# Minibinder mutants against a mannose-6-phosphate isomerase domain protein

The target is mannose-6-phosphate isomerase type II C-terminal domain-containing protein.

Target sequence: MTKEVKIEKDLSRPWGGFVKFIENKPCTVKILQIKKGESLSLQSHKLREEFWYVVSGKIRVTIGKSLKSLKKKILKEGQFISVPKNFLHRIEAVENSKILEISIGRFKENDEIRYEDKYGRK

Starting binder sequence: LKKPPVNIILKEDDNGQPYPTITAENLEDPEIREEFREALRRKIEAGEERIEYLKENGGTQKEIEKVELYIEMFKVLLKLNQ

Backbone model:
Amino acid sequence: MTKEVKIEKDLSRPWGGFVKFIENKPCTVKILQIKKGESLSLQSHKLREEFWYVVSGKIRVTIGKSLKSLKKKILKEGQFISVPKNFLHRIEAVENSKILEISIGRFKENDEIRYEDKYGRK
Amino acid sequence: LKKPPVNIILKEDDNGQPYPTITAENLEDPEIREEFREALRRKIEAGEERIEYLKENGGTQKEIEKVELYIEMFKVLLKLNQ
Repeated sequence: MTKEVKIEKDLSRPWGGFVKFIENKPCTVKILQIKKGESLSLQSHKLREEFWYVVSGKIRVTIGKSLKSLKKKILKEGQFISVPKNFLHRIEAVENSKILEISIGRFKENDEIRYEDKYGRK
Repeated sequence: LKKPPVNIILKEDDNGQPYPTITAENLEDPEIREEFREALRRKIEAGEERIEYLKENGGTQKEIEKVELYIEMFKVLLKLNQ
């Protein structure tokens, strides 16, 4: 049975993205609560990938393969984004926000790399 | 049957925050997806019962809030799988 390969073609729907992330892989789930005006450090990790769904609020996501390719995207309630392994990413809360984070892969202490704010942030 | 079950394991991170692990296969299959939804509903119901138990038996506010966070996680996952 090879029908599962077609699931990945519809990533614009929450159901489709969620199925792709947890199909045949253990995942962990966490709710991030971020106050308006707070941001997380720009970071990357090689052993896990993440899926972010905006439960409530509004966030600005910075994401890219390298510091020179970072892009910013506004996400609001019901919207989502995937974070591949090794991608630089940061969340900034435009409003008080709750984010469902689904992580696939290994968590390991030293897997996280943080980048300085002056690499394009104030 | 020989299909792997939907599995939801309750875990916490190093700070005691809820961090459950979920394993499921073939969620495109409607029958398995309904099993996943039922597993989520059962976890929510068990959490609600746990909160009542904690309130009646001297549970701390921190213990209750932890269970409330599990319930919120499972309700969002249920919404994503409608």

Nothing here is measured experimentally; all structures and binding effects are computational predictions.

## 1. E72R

Problem: Will the target be bound less tightly after E72R?

Solution: Yes, far less tightly, by prediction. In the binder's second helix, Glu72 rests against target Ile31 and forms a salt bridge with target Lys98. The mutant has no reliable bound structure, plausibly because arginine sets a positive charge beside that lysine. The start remains the running best.

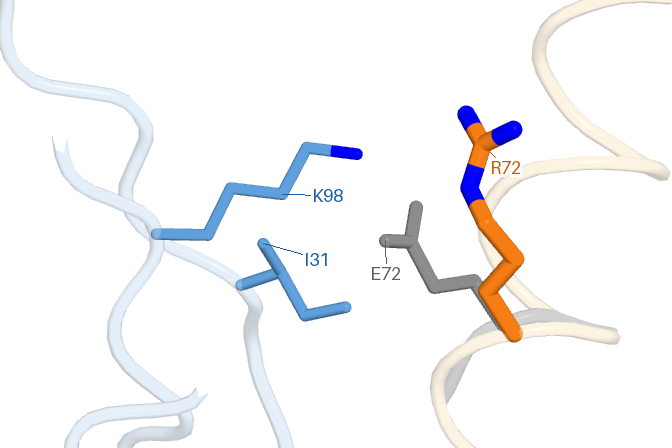
E72R overlaid on the earlier pose, with the old side chain gray, the new one orange, and target Ile31 and Lys98 blue. The close-ups each come from a single predicted structure, whose polar contacts are dashed; the description keeps to bonds found in a majority of the models.

## 2. N26H and F36L

Problem: Do N26H and F36L make this a weaker binder?

Solution: Yes, it is predicted to be much weaker. Binder loop residue Asn26 only grazes target Glu23 and Asn24, while Phe36, in the first helix, leans on target Phe18 and Ile22. No convincing complex emerges. Leucine may cover this hydrophobic patch less well, but neither mutation is tested alone.

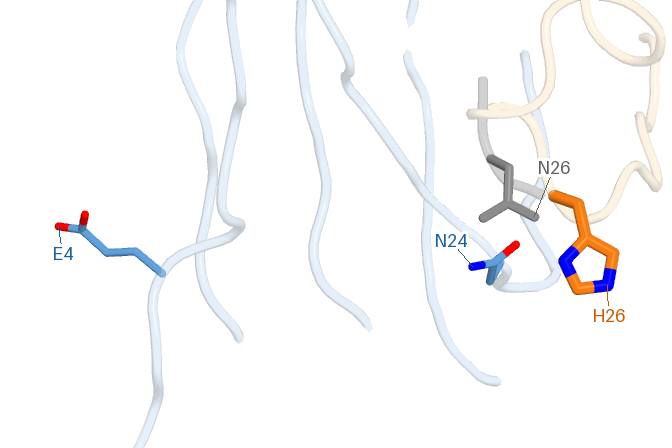
N26H with target Glu4 and Asn24.

## 3. I22L and R33K

Problem: What happens to binding with I22L and R33K?

Solution: Predicted binding gets far weaker. Binder Ile22, on the second strand, pairs its backbone with target Cys27 and touches target Val29; Arg33, in the first helix, lies against target Trp15. Both mutations keep the side chain's chemistry, yet the mutant's placement becomes uncertain, suggesting that shape matters at one position or both.

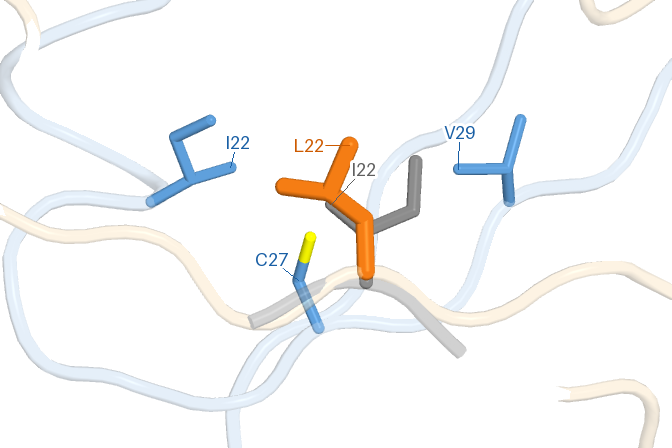
I22L overlaid on the earlier pose, with target Ile22, Cys27 and Val29.

## 4. I22Y and L69I

Problem: Do I22Y and L69I strengthen binding?

Solution: No, computed binding falls sharply, leaving no dependable structure. Tyrosine may be too bulky where binder Ile22 meets target Val29. Isoleucine, branched near the backbone, may also disturb the second helix where Leu69 meets target Ile31. The effects cannot be separated.

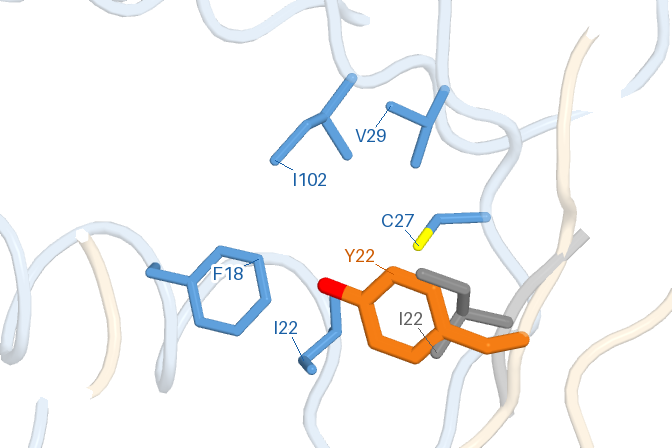
I22Y overlaid on the earlier pose, with target Phe18, Ile22, Cys27, Val29 and Ile102.

## 5. E28D and E72R

Problem: Will the target be held less tightly after E28D and E72R?

Solution: Yes, a far looser hold is expected, with no clear binding mode. Binder loop residue Glu28 has no lasting target contact beforehand. E72R alone causes a large drop in mutant 1, so losing the salt bridge to target Lys98 is probably explanation enough.

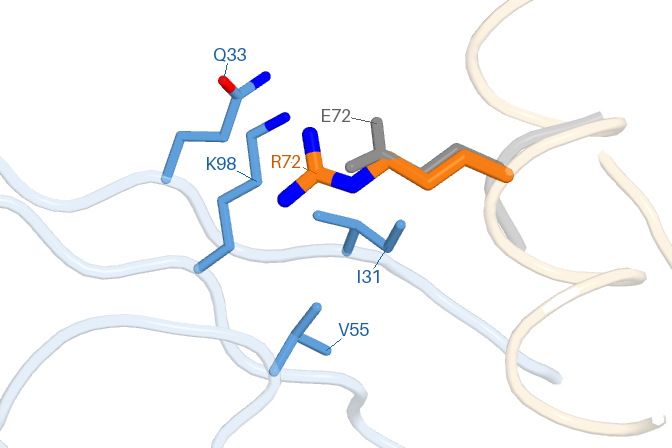
E72R overlaid on the earlier pose, with target Ile31, Gln33, Val55 and Lys98.

## 6. T21R and A24V

Problem: Do T21R and A24V make the binder weaker?

Solution: No, it is predicted to be stronger. On the binder's second strand, Thr21 rests on target Thr28, whereas Arg21 only brushes target Pro26 and Cys27. Binder Val24 keeps alanine's backbone hydrogen bond with target Asn24. These contacts do not explain the gain, and neither mutation can be credited alone. Both carry forward in the new running best.

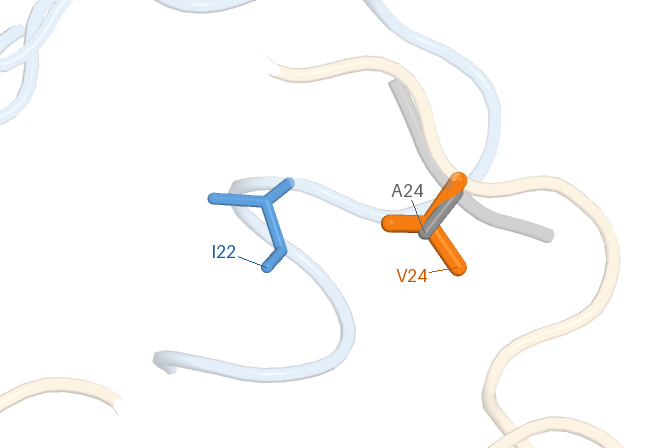
A24V with target Ile22.

## 7. L80W and N81W

Problem: What happens to binding if we go with L80W and N81W?

Solution: It gets much weaker in the prediction. At the end of the binder's second helix, Leu80 contacts target Trp15, Phe18 and Tyr53, and Asn81 meets the same Phe18. The mutant cannot be placed reliably, perhaps because two tryptophans overcrowd this aromatic patch.

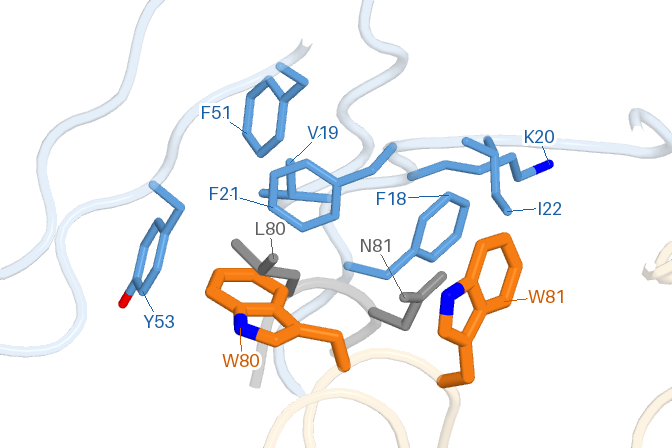
L80W and N81W with target residues including Phe18, Phe51 and Tyr53.

## 8. T23Y

Problem: Does T23Y strengthen binding to the target?

Solution: Yes, it strengthens predicted binding. On the binder's second strand, Thr23 hardly reaches target Lys25 and Pro26, while Tyr23 lies against both and against target Asn24. Binder Leu27 and Glu28 also gain backbone hydrogen bonds to target Glu23. The broad ring probably covers this target loop better and steadies the neighboring binder loop. This mutant becomes the running best.

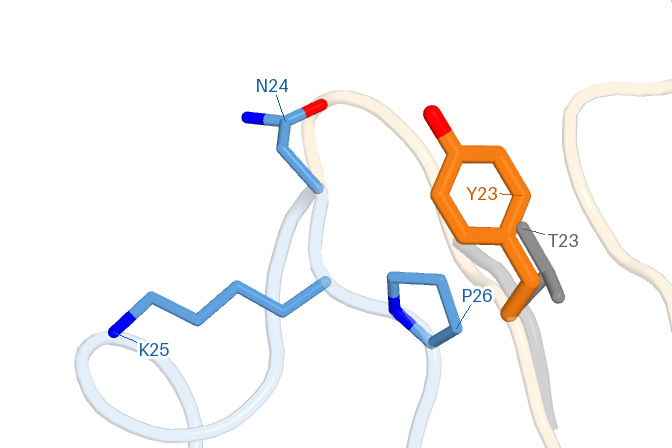
T23Y with target Asn24, Lys25 and Pro26.

## 9. Y23T and E72I

Problem: Will the target be bound less tightly after Y23T and E72I?

Solution: Yes, modelled binding is far weaker, and the bound arrangement is uncertain. Y23T removes the ring from target Asn24, Lys25 and Pro26, and binder Ile72 cannot form a salt bridge with target Lys98. Y23T alone would restore mutant 6, which has a defined interface, so E72I likely accounts for the collapse.

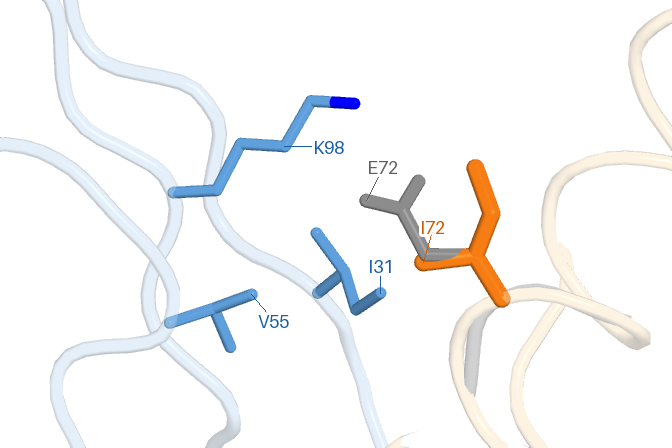
E72I overlaid on the earlier pose, with target Ile31, Val55 and Lys98.

## 10. P18V

Problem: Does P18V make this a weaker binder?

Solution: Yes, weaker by prediction. Pro18, early in the binder's second strand, skims target Val29 and Lys30. Valine makes no persistent contact, and binder Arg21 loses the packing against target Thr28 that it has in the running best. Proline's rigid ring may help position the strand.

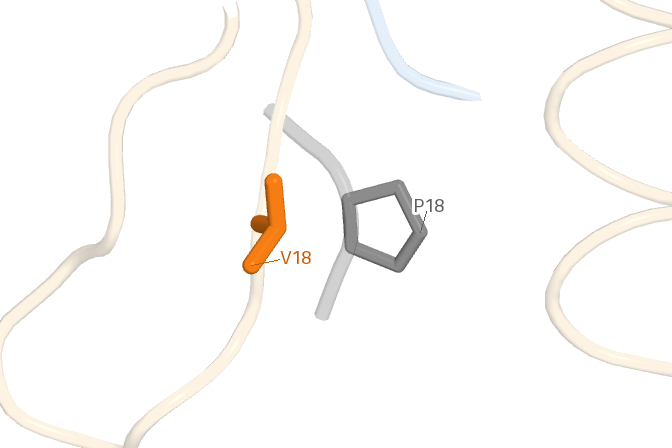
P18V, with no target residue near enough to draw.

## 11. E25V

Problem: How does binding respond to E25V?

Solution: It is predicted to weaken greatly. Binder loop residue Glu25 has only a glancing contact with target Asn24, yet the mutant yields no trustworthy complex. The contacts do not explain this; valine may suit the loop's shape poorly.

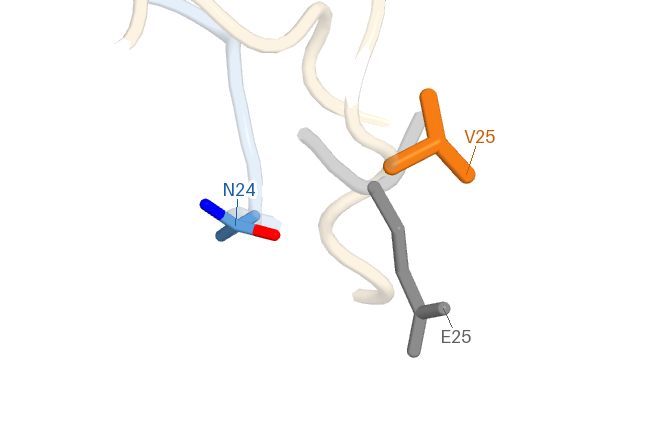
E25V overlaid on the earlier pose, with target Asn24.

## 12. L27I and L69F

Problem: Do L27I and L69F strengthen binding?

Solution: No, computed binding gets far weaker. Binder loop residue Leu27 nestles against target Val19, Ile22 and Glu23, and binder Leu69 against target Ile31. The mutant has no well-defined position on the target. Altered branching at 27 or added bulk at 69 could spoil the fit.

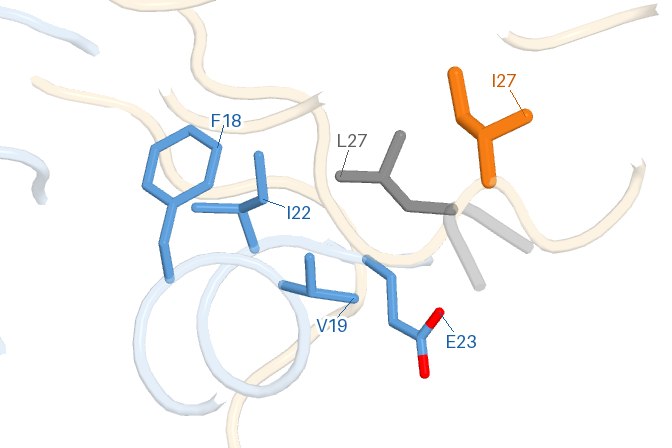
L27I overlaid on the earlier pose, with target Phe18, Val19, Ile22 and Glu23.

## 13. L77F

Problem: Will the target be held less tightly after L77F?

Solution: Yes, much less tightly, according to the prediction. Leu77, in the binder's second helix, sits against target Phe18 and Leu100. Phenylalanine is also hydrophobic but gives no reliable complex, suggesting that its larger, flat ring does not fit this space.

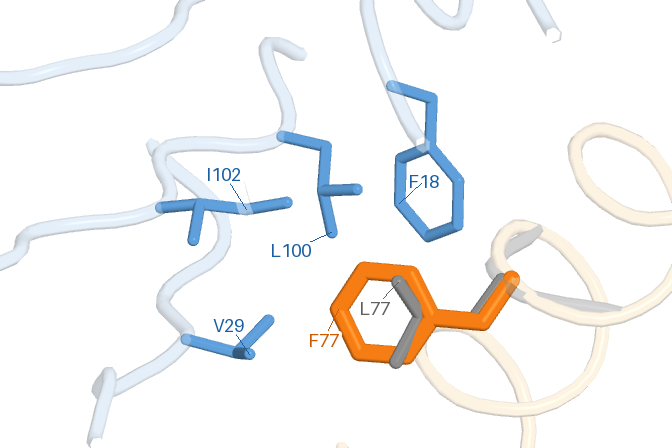
L77F overlaid on the earlier pose, with target Phe18, Val29, Leu100 and Ile102.

## 14. L80F

Problem: Does L80F make the binder weaker?

Solution: Yes, it is expected to be weaker. Binder Phe80 keeps leucine's contacts with target Phe18 and Tyr53 and adds target Pro14, Trp15 and Phe51. However, binder Leu27 and Glu28 lose their backbone hydrogen bonds to target Glu23, and binder Phe36 leaves target Ile22. The ring may shift the binder, gaining local contact at a cost elsewhere.

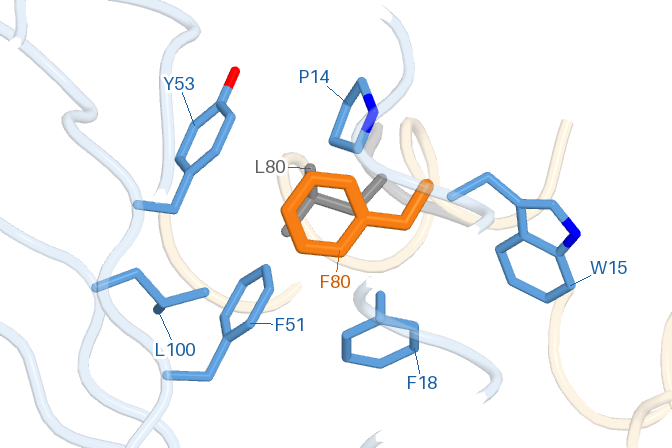
L80F with target Pro14, Trp15, Phe18, Phe51, Tyr53 and Leu100.

## 15. V24Y

Problem: What happens to binding if we go with V24Y?

Solution: Predicted binding drops steeply. Val24 ends the binder's second strand with a backbone hydrogen bond to target Asn24. With tyrosine, no clear binding mode remains. Since alanine and valine both allow this bond, a large ring may keep the backbones apart.

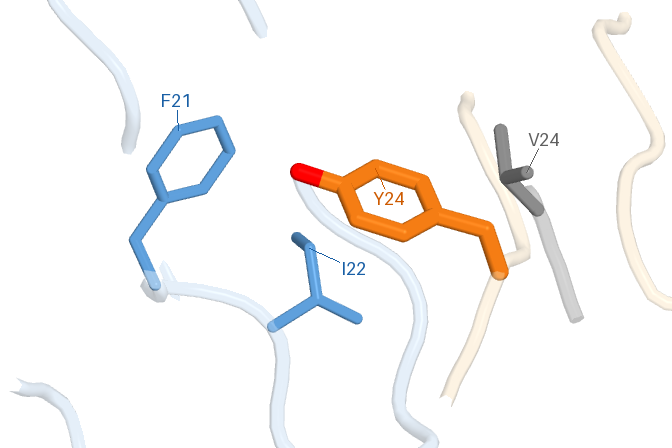
V24Y with target Phe21 and Ile22.

## 16. L27R

Problem: Does L27R strengthen binding to the target?

Solution: No, modelled binding gets weaker. Binder Arg27 still touches target Val19, Ile22 and Glu23, but both it and binder Glu28 lose their backbone hydrogen bonds to that glutamate. Despite the opposite charge nearby, arginine seems to suit this partly hydrophobic spot less well than leucine.

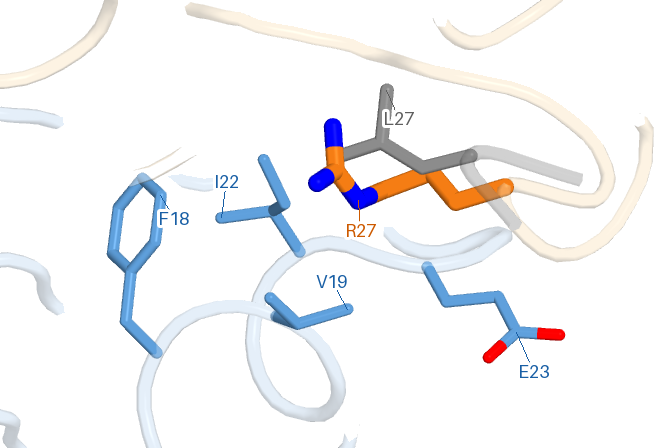
L27R with target Phe18, Val19, Ile22 and Glu23.

## 17. P20V

Problem: Will the target be bound less tightly after P20V?

Solution: No, more tightly, by prediction. On the binder's second strand, Val20 keeps proline's backbone hydrogen bond with target Val29, though not its packing there. Binder Arg21 gains a hydrogen bond to target Thr28 and binder Leu80 reaches target Leu11, while binder Phe36 parts from target Ile22. Valine favors strands and may let this one settle better. This mutant becomes the running best.

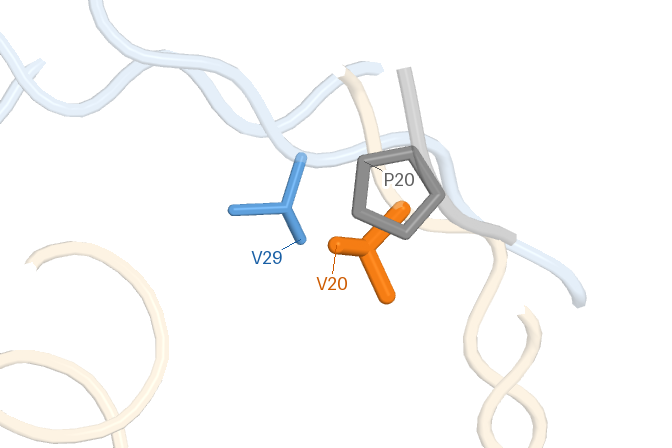
P20V with target Val29.

## 18. L69S and L80V

Problem: Do L69S and L80V make this a weaker binder?

Solution: Yes, weaker binding is predicted. Small, polar Ser69 on the binder loses leucine's contact with target Ile31. Binder Val80 retains target Phe18 and Tyr53 but no longer reaches Leu11. Reduced hydrophobic packing is the likely cause, though each mutation's share is unknown.

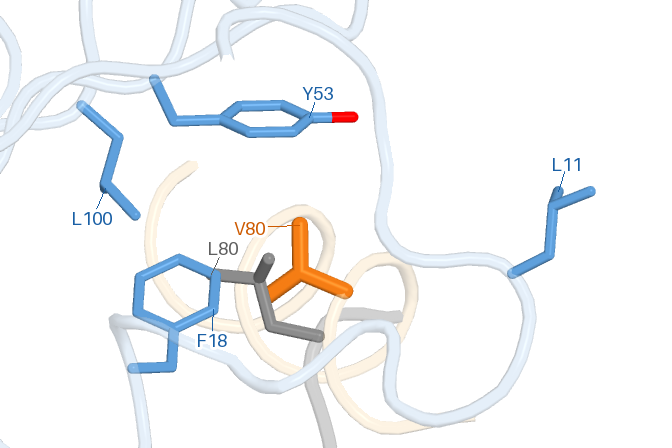
L80V with target Leu11, Phe18, Tyr53 and Leu100.

## What does this target want from a binder?

The overall best is mutant 17, which carries P20V, T21R, T23Y and A24V. It is predicted to bind far better than the start, with a confidently modelled interface.

Final binder sequence: LKKPPVNIILKEDDNGQPYVRIYVENLEDPEIREEFREALRRKIEAGEERIEYLKENGGTQKEIEKVELYIEMFKVLLKLNQ

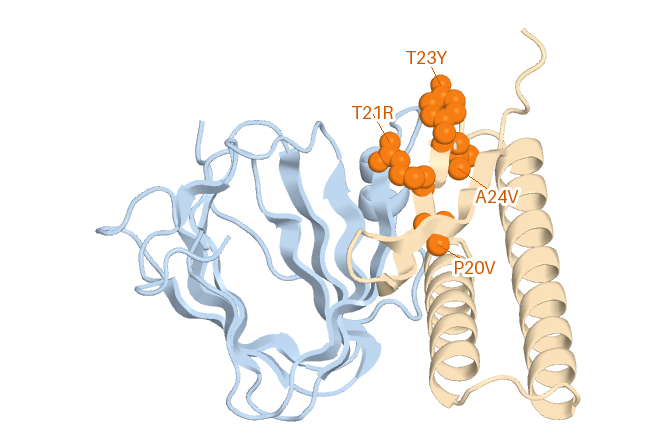
The final complex, with the target pale blue, the binder pale orange, and side chains that differ from the start as orange spheres.

The predictions favor a binder strand whose backbone pairs with target Val29, Cys27 and Asn24 through positions 20, 22 and 24. They prefer valine at binder position 20, isoleucine at 22 and a small side chain at 24, with Arg21 meeting target Thr28 and Tyr23 covering the target loop from Asn24 to Pro26. Binder Leu27 supplies hydrophobic contact with target Val19 and Ile22, and its loop hydrogen-bonds to target Glu23.

On the binder's second helix, they favor a negative charge at 72, facing target Lys98, and leucines at 69, 77 and 80. With binder Met73 and Val76, these leucines cover a hydrophobic surface that includes target Phe18, Ile31, Tyr53 and Leu100.

The predictions disfavor losing the charge at binder position 72, placing aromatic rings at 24, 77 or 80, and putting arginine at 27. They also favor keeping Pro18 and Glu25 over valine, even though both scarcely touch the target.